Side-chain changes in a minibinder against a CdiI immunity protein domain

The target is a CdiI immunity protein domain-containing protein from Actinomycetes.

Target sequence: MRNRCWAGLGRPGRSALDQVRLFLATLVADASGLDEVRANVARLAEVDPETVERGARALDDLLAAPPADGTLAWLVAWDANTVLDDDTSDTVAAQWLRELAEVLREVLAHVPGLSNKNV

Starting minibinder: SPPHRPIVDIMLDYFEKLKKLGTVEEFAREVLPIGKEMYEVLKYKVSEPAALYAVDDFVANVLRNRLGKSEEEIDRILDRFEELWREWRAQ

Here is the predicted structure of the unmutated complex.
């Protein structure tokens, strides 16, 4: 189904990169670190676990098919507003994004009704 | 941009308001102010279509998963939200 809000405004971005950028802008950029991200995402998952699930899937898809060189480092620095030790390294950025994805999966594991066998 | 409350706080406040609404018009009227507030935070970070997608998707998720609304009822609410958004943009 196409985006109803966008019928007259054109196609919204649906790529893994666009989805990750939206997730970072909404839930990560304003947080002071992954501990605050965890707390905020846990609160959101109480009412909207689908946004968290989509974020985790978009991160996995992005990391499985990485974009052009430099893009992951840029994404973390600017879209996530996060300073890494080596802020030009896609390898360092990818590791941080994996850590973010692990945080999201941990939160989802504690939401009632999801596949969680080790709460 | 000027300081804003975190988007997660806007979304949780919006959930609390949505829990209290009983009509399609009331749901649509509550969605527009939240969409504007989220847009004001997001407009410097993502495109307008992406920002409105985030609002639209959050509302649909809450209505479906927490308020038990049918896809038909969700569509009616989002149709009304789209009308109000277009009217606001035309000013």
């Amino acid at each position: 189904m196409r985006n109803r809000c966008w019928a007259g405004l054109g196609r919204p971005g649906r790529s893994a990169l666009d989805q990750v950028r939206l997730f970072l802008a909404t839930l990560v950029a304003d947080a002071s670190g992954l501990d605050e991200v965890r707390a905020n995402v846990a609160r959101l998952a109480e009412v909207d676990p689908e946004t968290v699930e989509r974020g985790a899937r978009a991160l996995d898809d992005l990391l499985a098919a990485p974009p052009a060189d430099g893009t992951l480092a840029w994404l973390v620095a600017w879209d996530a507003n996060t300073v890494l030790d080596d802020d030009t390294s896609d390898t360092v950025a990818a590791q941080w994004l994996r850590e973010l994805a692990e945080v999201l999966r941990e939160v989802l594991a504690h939401v009632p009704g999801l596949s969680n066998k080790n709460v | 941009s000027p300081p804003h409350r975190p988007i997660v706080d806007i979304m949780l406040d919006y959930f609390e308001k949505l829990k209290k609404l009983g009509t399609v018009e009331e749901f649509a009227r509550e969605v527009l102010p939240i969409g504007k507030e989220m847009y004001e935070v997001l407009k410097y970070k993502v495109s307008e279509p992406a920002a409105l997608y985030a609002v639209d998707d959050f509302v649909a998720n809450v209505l479906r998963n927490r308020l038990g609304k049918s896809e038909e009822e969700i569509d009616r609410i989002l149709d009304r939200f789209e009308e109000l958004w277009r009217e606001w943009r035309a000013q």

All structures and binding outcomes described here come from computation, and none has been measured.

1. The first round applies V46E + D79E to the starting design. Binder loop residue V46 grazes target L22 and A25, while D79 in helix 4 forms a salt bridge with target R4. The pair is predicted to diminish binding sharply. E79 switches to target R2, and E46 rests on target A25, near the target's own D79. Repulsion between these neighbouring acids may contribute.

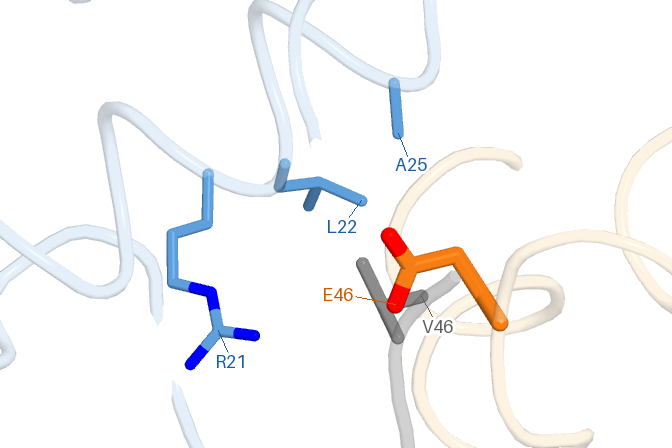
V46E beside target R21, L22 and A25, with the old side chain gray, the new one orange and target residues blue. In every panel, a dashed line is a polar contact in that particular model; the text counts only contacts that most of the models share.

2. N61K + N65K replaces two helix 3 asparagines that hydrogen-bond to target D48 and E50, respectively. The result is a far poorer predicted binder than its parent. Lysines might seem suited to these acids, but the complex cannot be modelled reliably, so no contacts explain the loss.

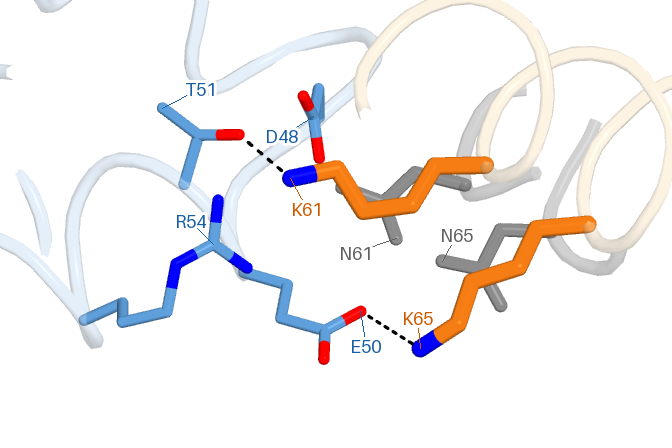
N61K + N65K with target D48, E50, T51 and R54.

3. A50V + L52I + D75A + L78I spans helices 3 and 4. In the parent, A50 brushes target L22, L52 lies against target W6, and D75 holds target R4, which L78 grazes, through a salt bridge and a backbone hydrogen bond. Predicted binding falls steeply. The binder shifts, and of the new residues only I78 makes steady contact, with target W6. Binder D79 also loses target R4, so releasing that arginine may be part of the cost.

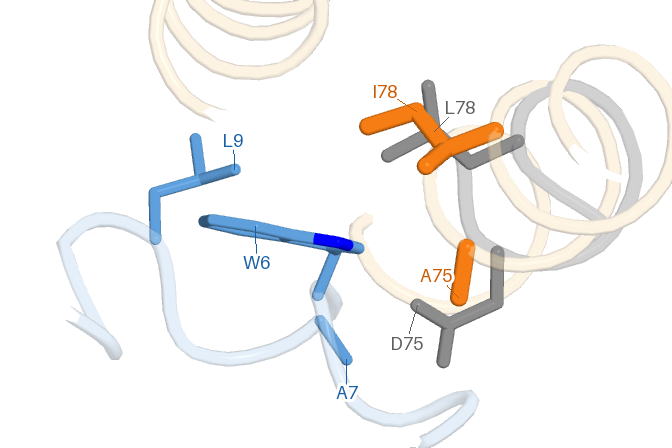
D75A + L78I near target W6, A7 and L9, with the old binder laid onto the new pose.

4. A54F + D56E + A60E + N61D alters helix 3, where A54 touches target L22, D56 and A60 lack steady partners, and N61 sits against target D48 and E50, hydrogen-bonding to the former. The set is predicted to boost binding greatly and becomes the parent. F54 spans target L22 and T26, E56 meets target W6, and E60 grazes target R2. D61 forms a salt bridge with target R54 despite the nearby acids. Fuller packing and the new charge pair plausibly help, though their shares cannot be separated.

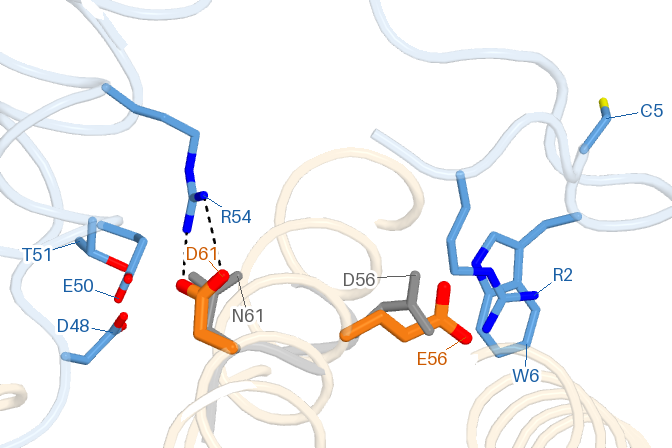
N61D + D56E among target R2, W6, D48, E50 and R54.

5. This round tests F15Y + Y53V + F58H + D75Q. Binder F15 in helix 1 contacts target V47, F58 contacts target D48, and D75 now only skims target R4. Binder Y53 lies against target W6, P12 and R14 and hydrogen-bonds to the target backbone. The variant is a poorer predicted binder. Y15 and Q75 keep their partners and H58 adds a hydrogen bond to target D48, but V53 reaches only target L9, and binder E56 leaves target W6. Reduced contact with that tryptophan may be responsible.

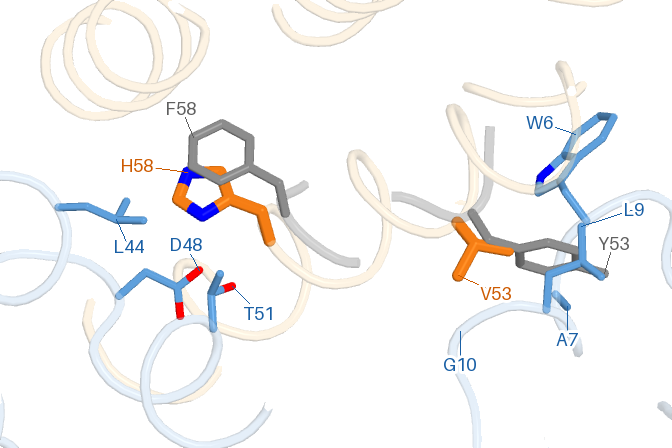
Y53V + F58H with target W6, L9, L44, D48 and T51.

6. In A50G + E82K, the alanine lightly touches target P12 and L22, and the helix 4 glutamate rests on target R4 and W6. These mutations are predicted to diminish binding. G50 still brushes target L22, while K82 has no stable partner. A positive charge probably suits this arginine-rich segment poorly, and glycine may also loosen helix 3.

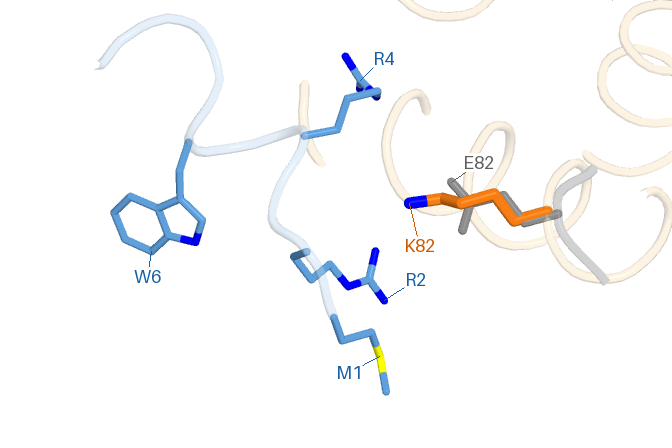
E82K near target M1, R2, R4 and W6.

7. L42H + E48V changes a helix 2 leucine lying on target A25 and T26 and a helix 3 glutamate touching target L9. A much poorer predicted binder results. H42 adds a hydrogen bond to target T26, but V48 disengages, and binder K45 and V46 lose their packing against target A25 and L22. The polar contact apparently cannot compensate.

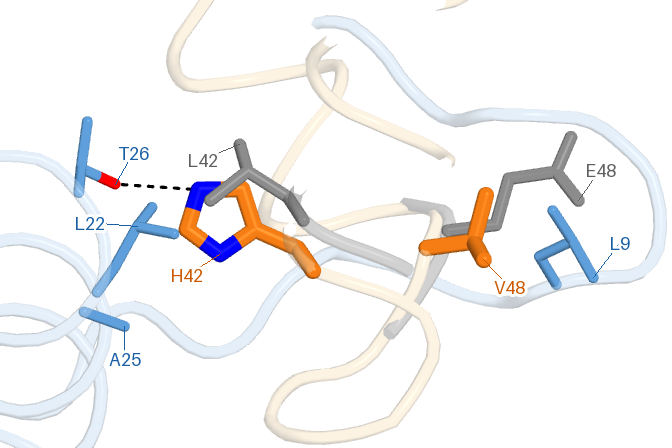
L42H + E48V beside target L9, L22, A25 and T26.

8. P49D + Y53D puts two acids into helix 3. Beforehand, P49 contacts target L9 and P12, and Y53 contacts target W6, P12 and R14 and the backbone at R4 and W6. The pair is predicted to boost binding and is carried forward. D49 settles against target W6, and D53 forms a salt bridge with target R14. Matching the loop's positive charge may repay the loss of the ring, something valine could not offer.

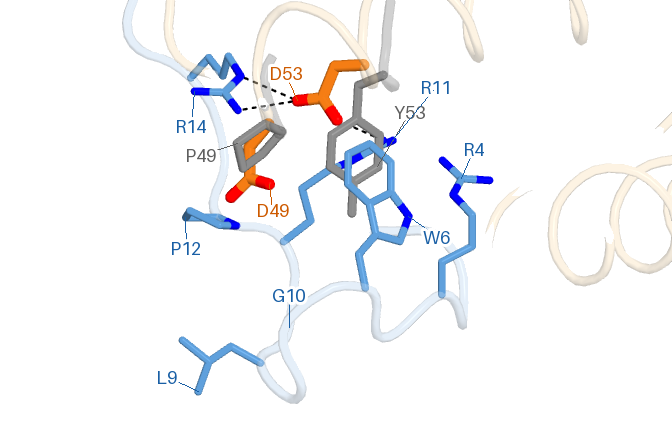
Y53D + P49D with target W6, L9, R11, P12 and R14.

9. I7T + V8Y modifies helix 1, where I7 rests on target T26 and makes a backbone hydrogen bond to target D30, and V8 touches target N40. Predicted binding is greatly diminished. T7 hydrogen-bonds to the backbone of target T26 but loses the D30 link, while Y8 hydrogen-bonds to target N40 and reaches R43. The surface seems to prefer aliphatic side chains to extra hydroxyl groups.

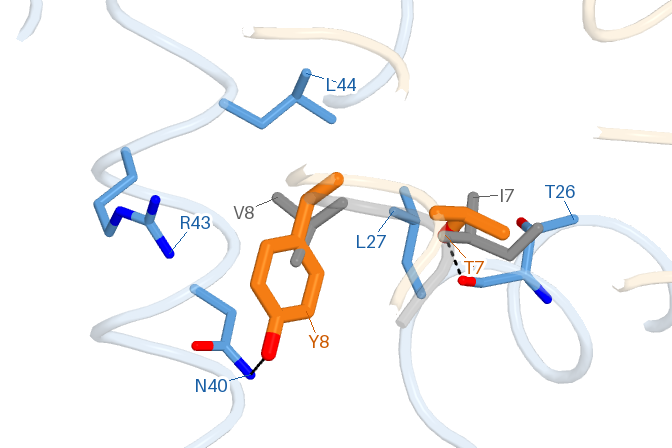
V8Y + I7T against target T26, N40, R43 and L44.

10. F58I + I74W exchanges the helix 3 ring lying against target D48 and a helix 4 residue with no steady target contact. This design is a far poorer predicted binder. I58 only skims target D48, T51 and R54, W74 remains unengaged, and the binder shifts. The ring may help seat helix 3, although the bulky tryptophan could also disturb the fold.

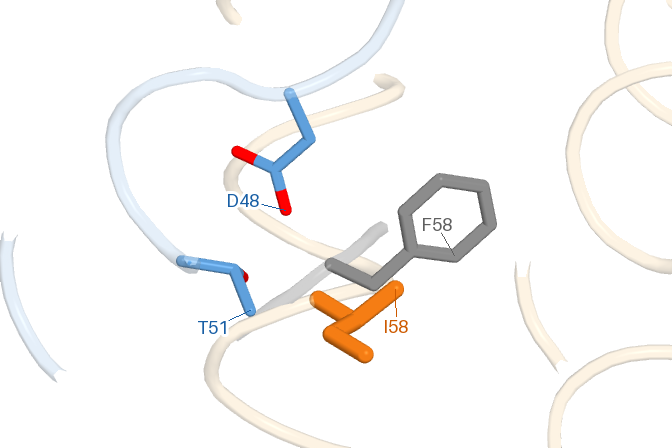
F58I beside target D48 and T51.

11. The next round combines I7V + D49P + D53N + D61N. Binder I7 contacts target T26 and D30, D49 touches target W6, and D53 and D61 pair with target R14 and R54. Together the mutations are predicted to diminish binding severely. V7 retains only target T26, P49 returns to target L9 and P12, N53 touches target P12, and N61 hydrogen-bonds to target D48. Losing both salt bridges is a likely contributor.

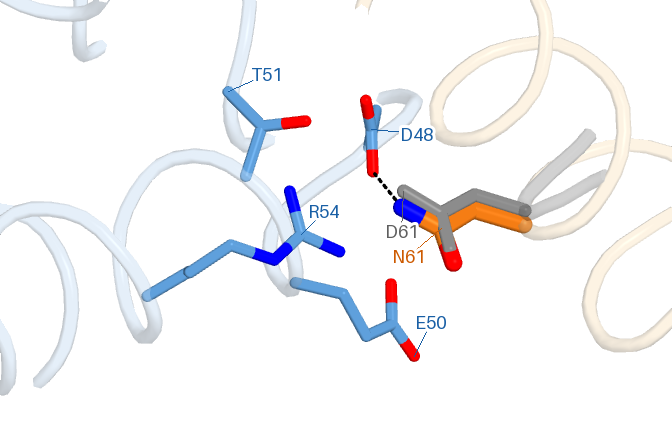
D61N with target D48, E50, T51 and R54.

12. I7Q + D57F replaces the isoleucine on target T26 and a helix 3 aspartate against target R54. Modelled binding drops far below the parent's. Q7 preserves the isoleucine's contacts, whereas F57 merely brushes target R11 and R54. Removing an acid near these arginines may be costly, as may the greater polarity at binder position 7.

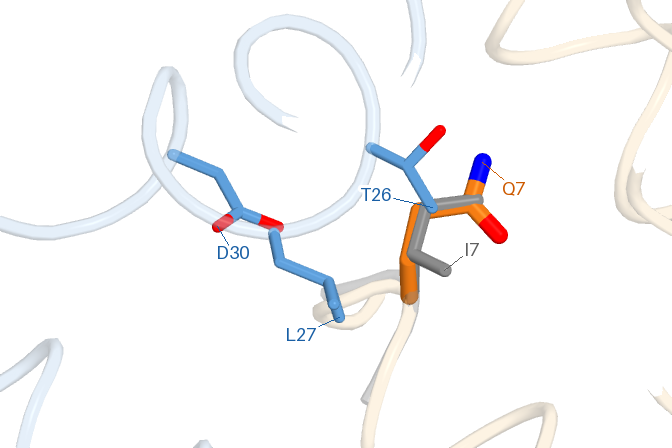
I7Q near target T26, L27 and D30.

13. K45H + L52F + F54Y + L78Q affects several patches: K45 touches target A25, L52 target W6, F54 target L22, T26 and T51, and L78 target R2. The combination is a much poorer predicted binder. H45 and Y54 gain hydrogen bonds to target D79 and T26, but F52 and Q78 lose their partners, and binder D53 loses its bridge to target R14. These losses appear to outweigh the added bonds.

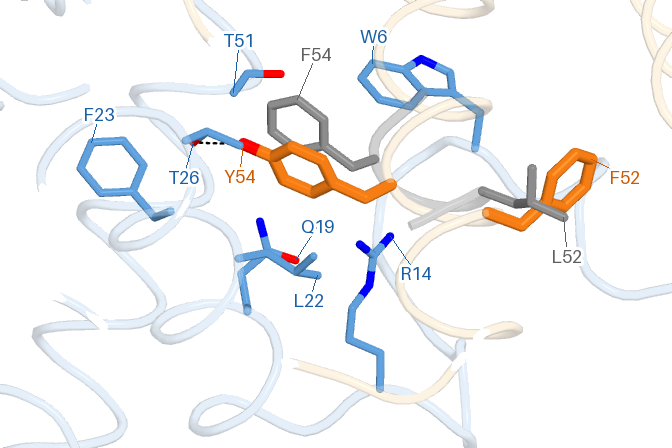
F54Y + L52F among target W6, R14, L22, T26 and T51.

14. In K20G + D49E + D61N + R86E, binder K20 has no steady partner, D49 contacts target W6, D61 pairs with target R54, and R86 grazes target C5. The set is predicted to diminish binding greatly. G20, E49 and E86 make no lasting contact, and N61 trades the salt bridge for a hydrogen bond to target D48. As in round 11, this suggests that binder D49, D61 or both matter, though neither is tested alone.

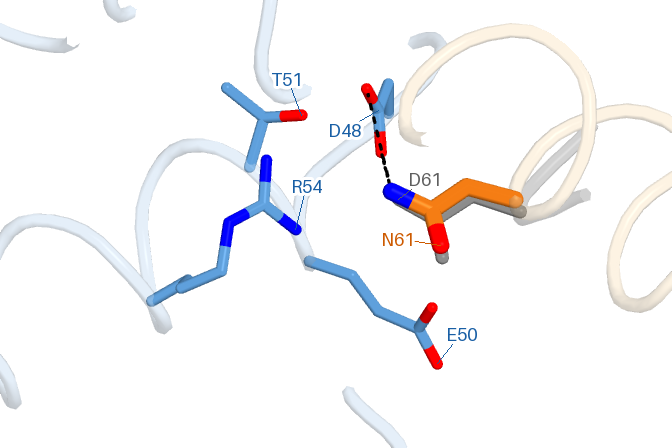
D61N beside target D48, E50, T51 and R54.

15. E60D + E82D shortens two binder acids, the first paired with target R2 and the second lying on target W6. Predicted binding is essentially unchanged, and the parent is retained. D60 disengages, but D82 forms a salt bridge with target R4, and binder D53 picks up target R2. This basic segment seems to accept alternative acidic partners.

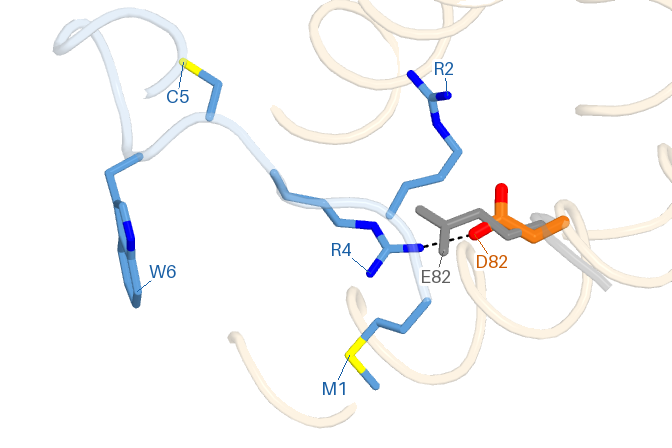
E82D with target R2, R4, C5 and W6.

16. P33E + K45R changes a helix 2 proline without steady target contact and the loop lysine resting on target A25. The variant is a better predicted binder and is kept. E33 remains unengaged, while R45 keeps the packing, hydrogen-bonds to the backbone of target A25 and forms a salt bridge with target D30. Binder L42 loses its contact with target A25. Arginine's ability to serve several acceptors probably helps, although an effect of removing the helical proline cannot be excluded.

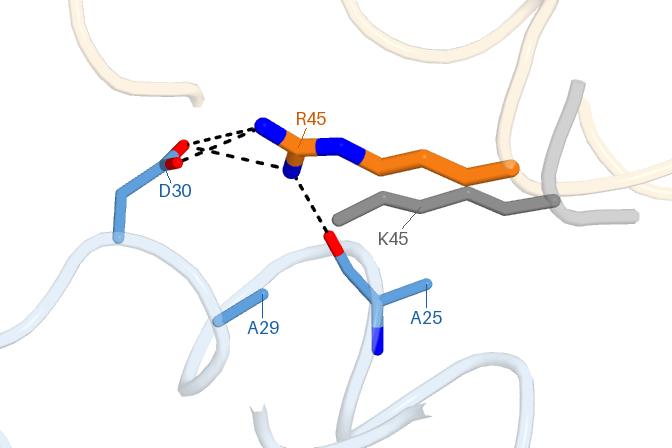
K45R beside target A25, A29 and D30.

The best design overall carries P33E + K45R + P49D + Y53D + A54F + D56E + A60E + N61D, from rounds 4, 8 and 16. It is a far better predicted binder than the starting design, and its interface is modelled with confidence.

Final sequence: SPPHRPIVDIMLDYFEKLKKLGTVEEFAREVLEIGKEMYEVLKYRVSEDAALDFVEDFVEDVLRNRLGKSEEEIDRILDRFEELWREWRAQ

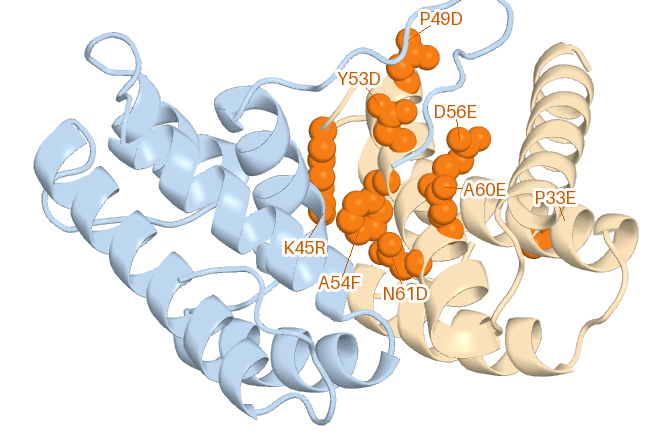
The whole final complex, with the target pale blue, the binder pale orange and side chains that differ from the start as orange spheres.

The predictions favor a binder that combines nonpolar packing with acids facing the target's arginines. For packing, they favor aliphatic side chains at binder positions 7 and 42 against target T26 and at position 8 against target N40, with leucine at 52 against target W6. Phenylalanine suits binder position 54, over target L22, T26 and T51, and position 58, against target D48. For charge pairing, they favor binder acids at 53, 56 and 57 toward the target's R11 and R14 loop, at 79 and 82 toward target R2 and R4, and at 61 toward target R54, along with arginine at 45 toward target D30.

Because every round changes several residues, these preferences remain inferences. With that caution, the predictions disfavor an acid at binder position 46, lysines at 61, 65 or 82, removal of the acids that face arginines, and polar replacements at the packing positions, even when they add a hydrogen bond.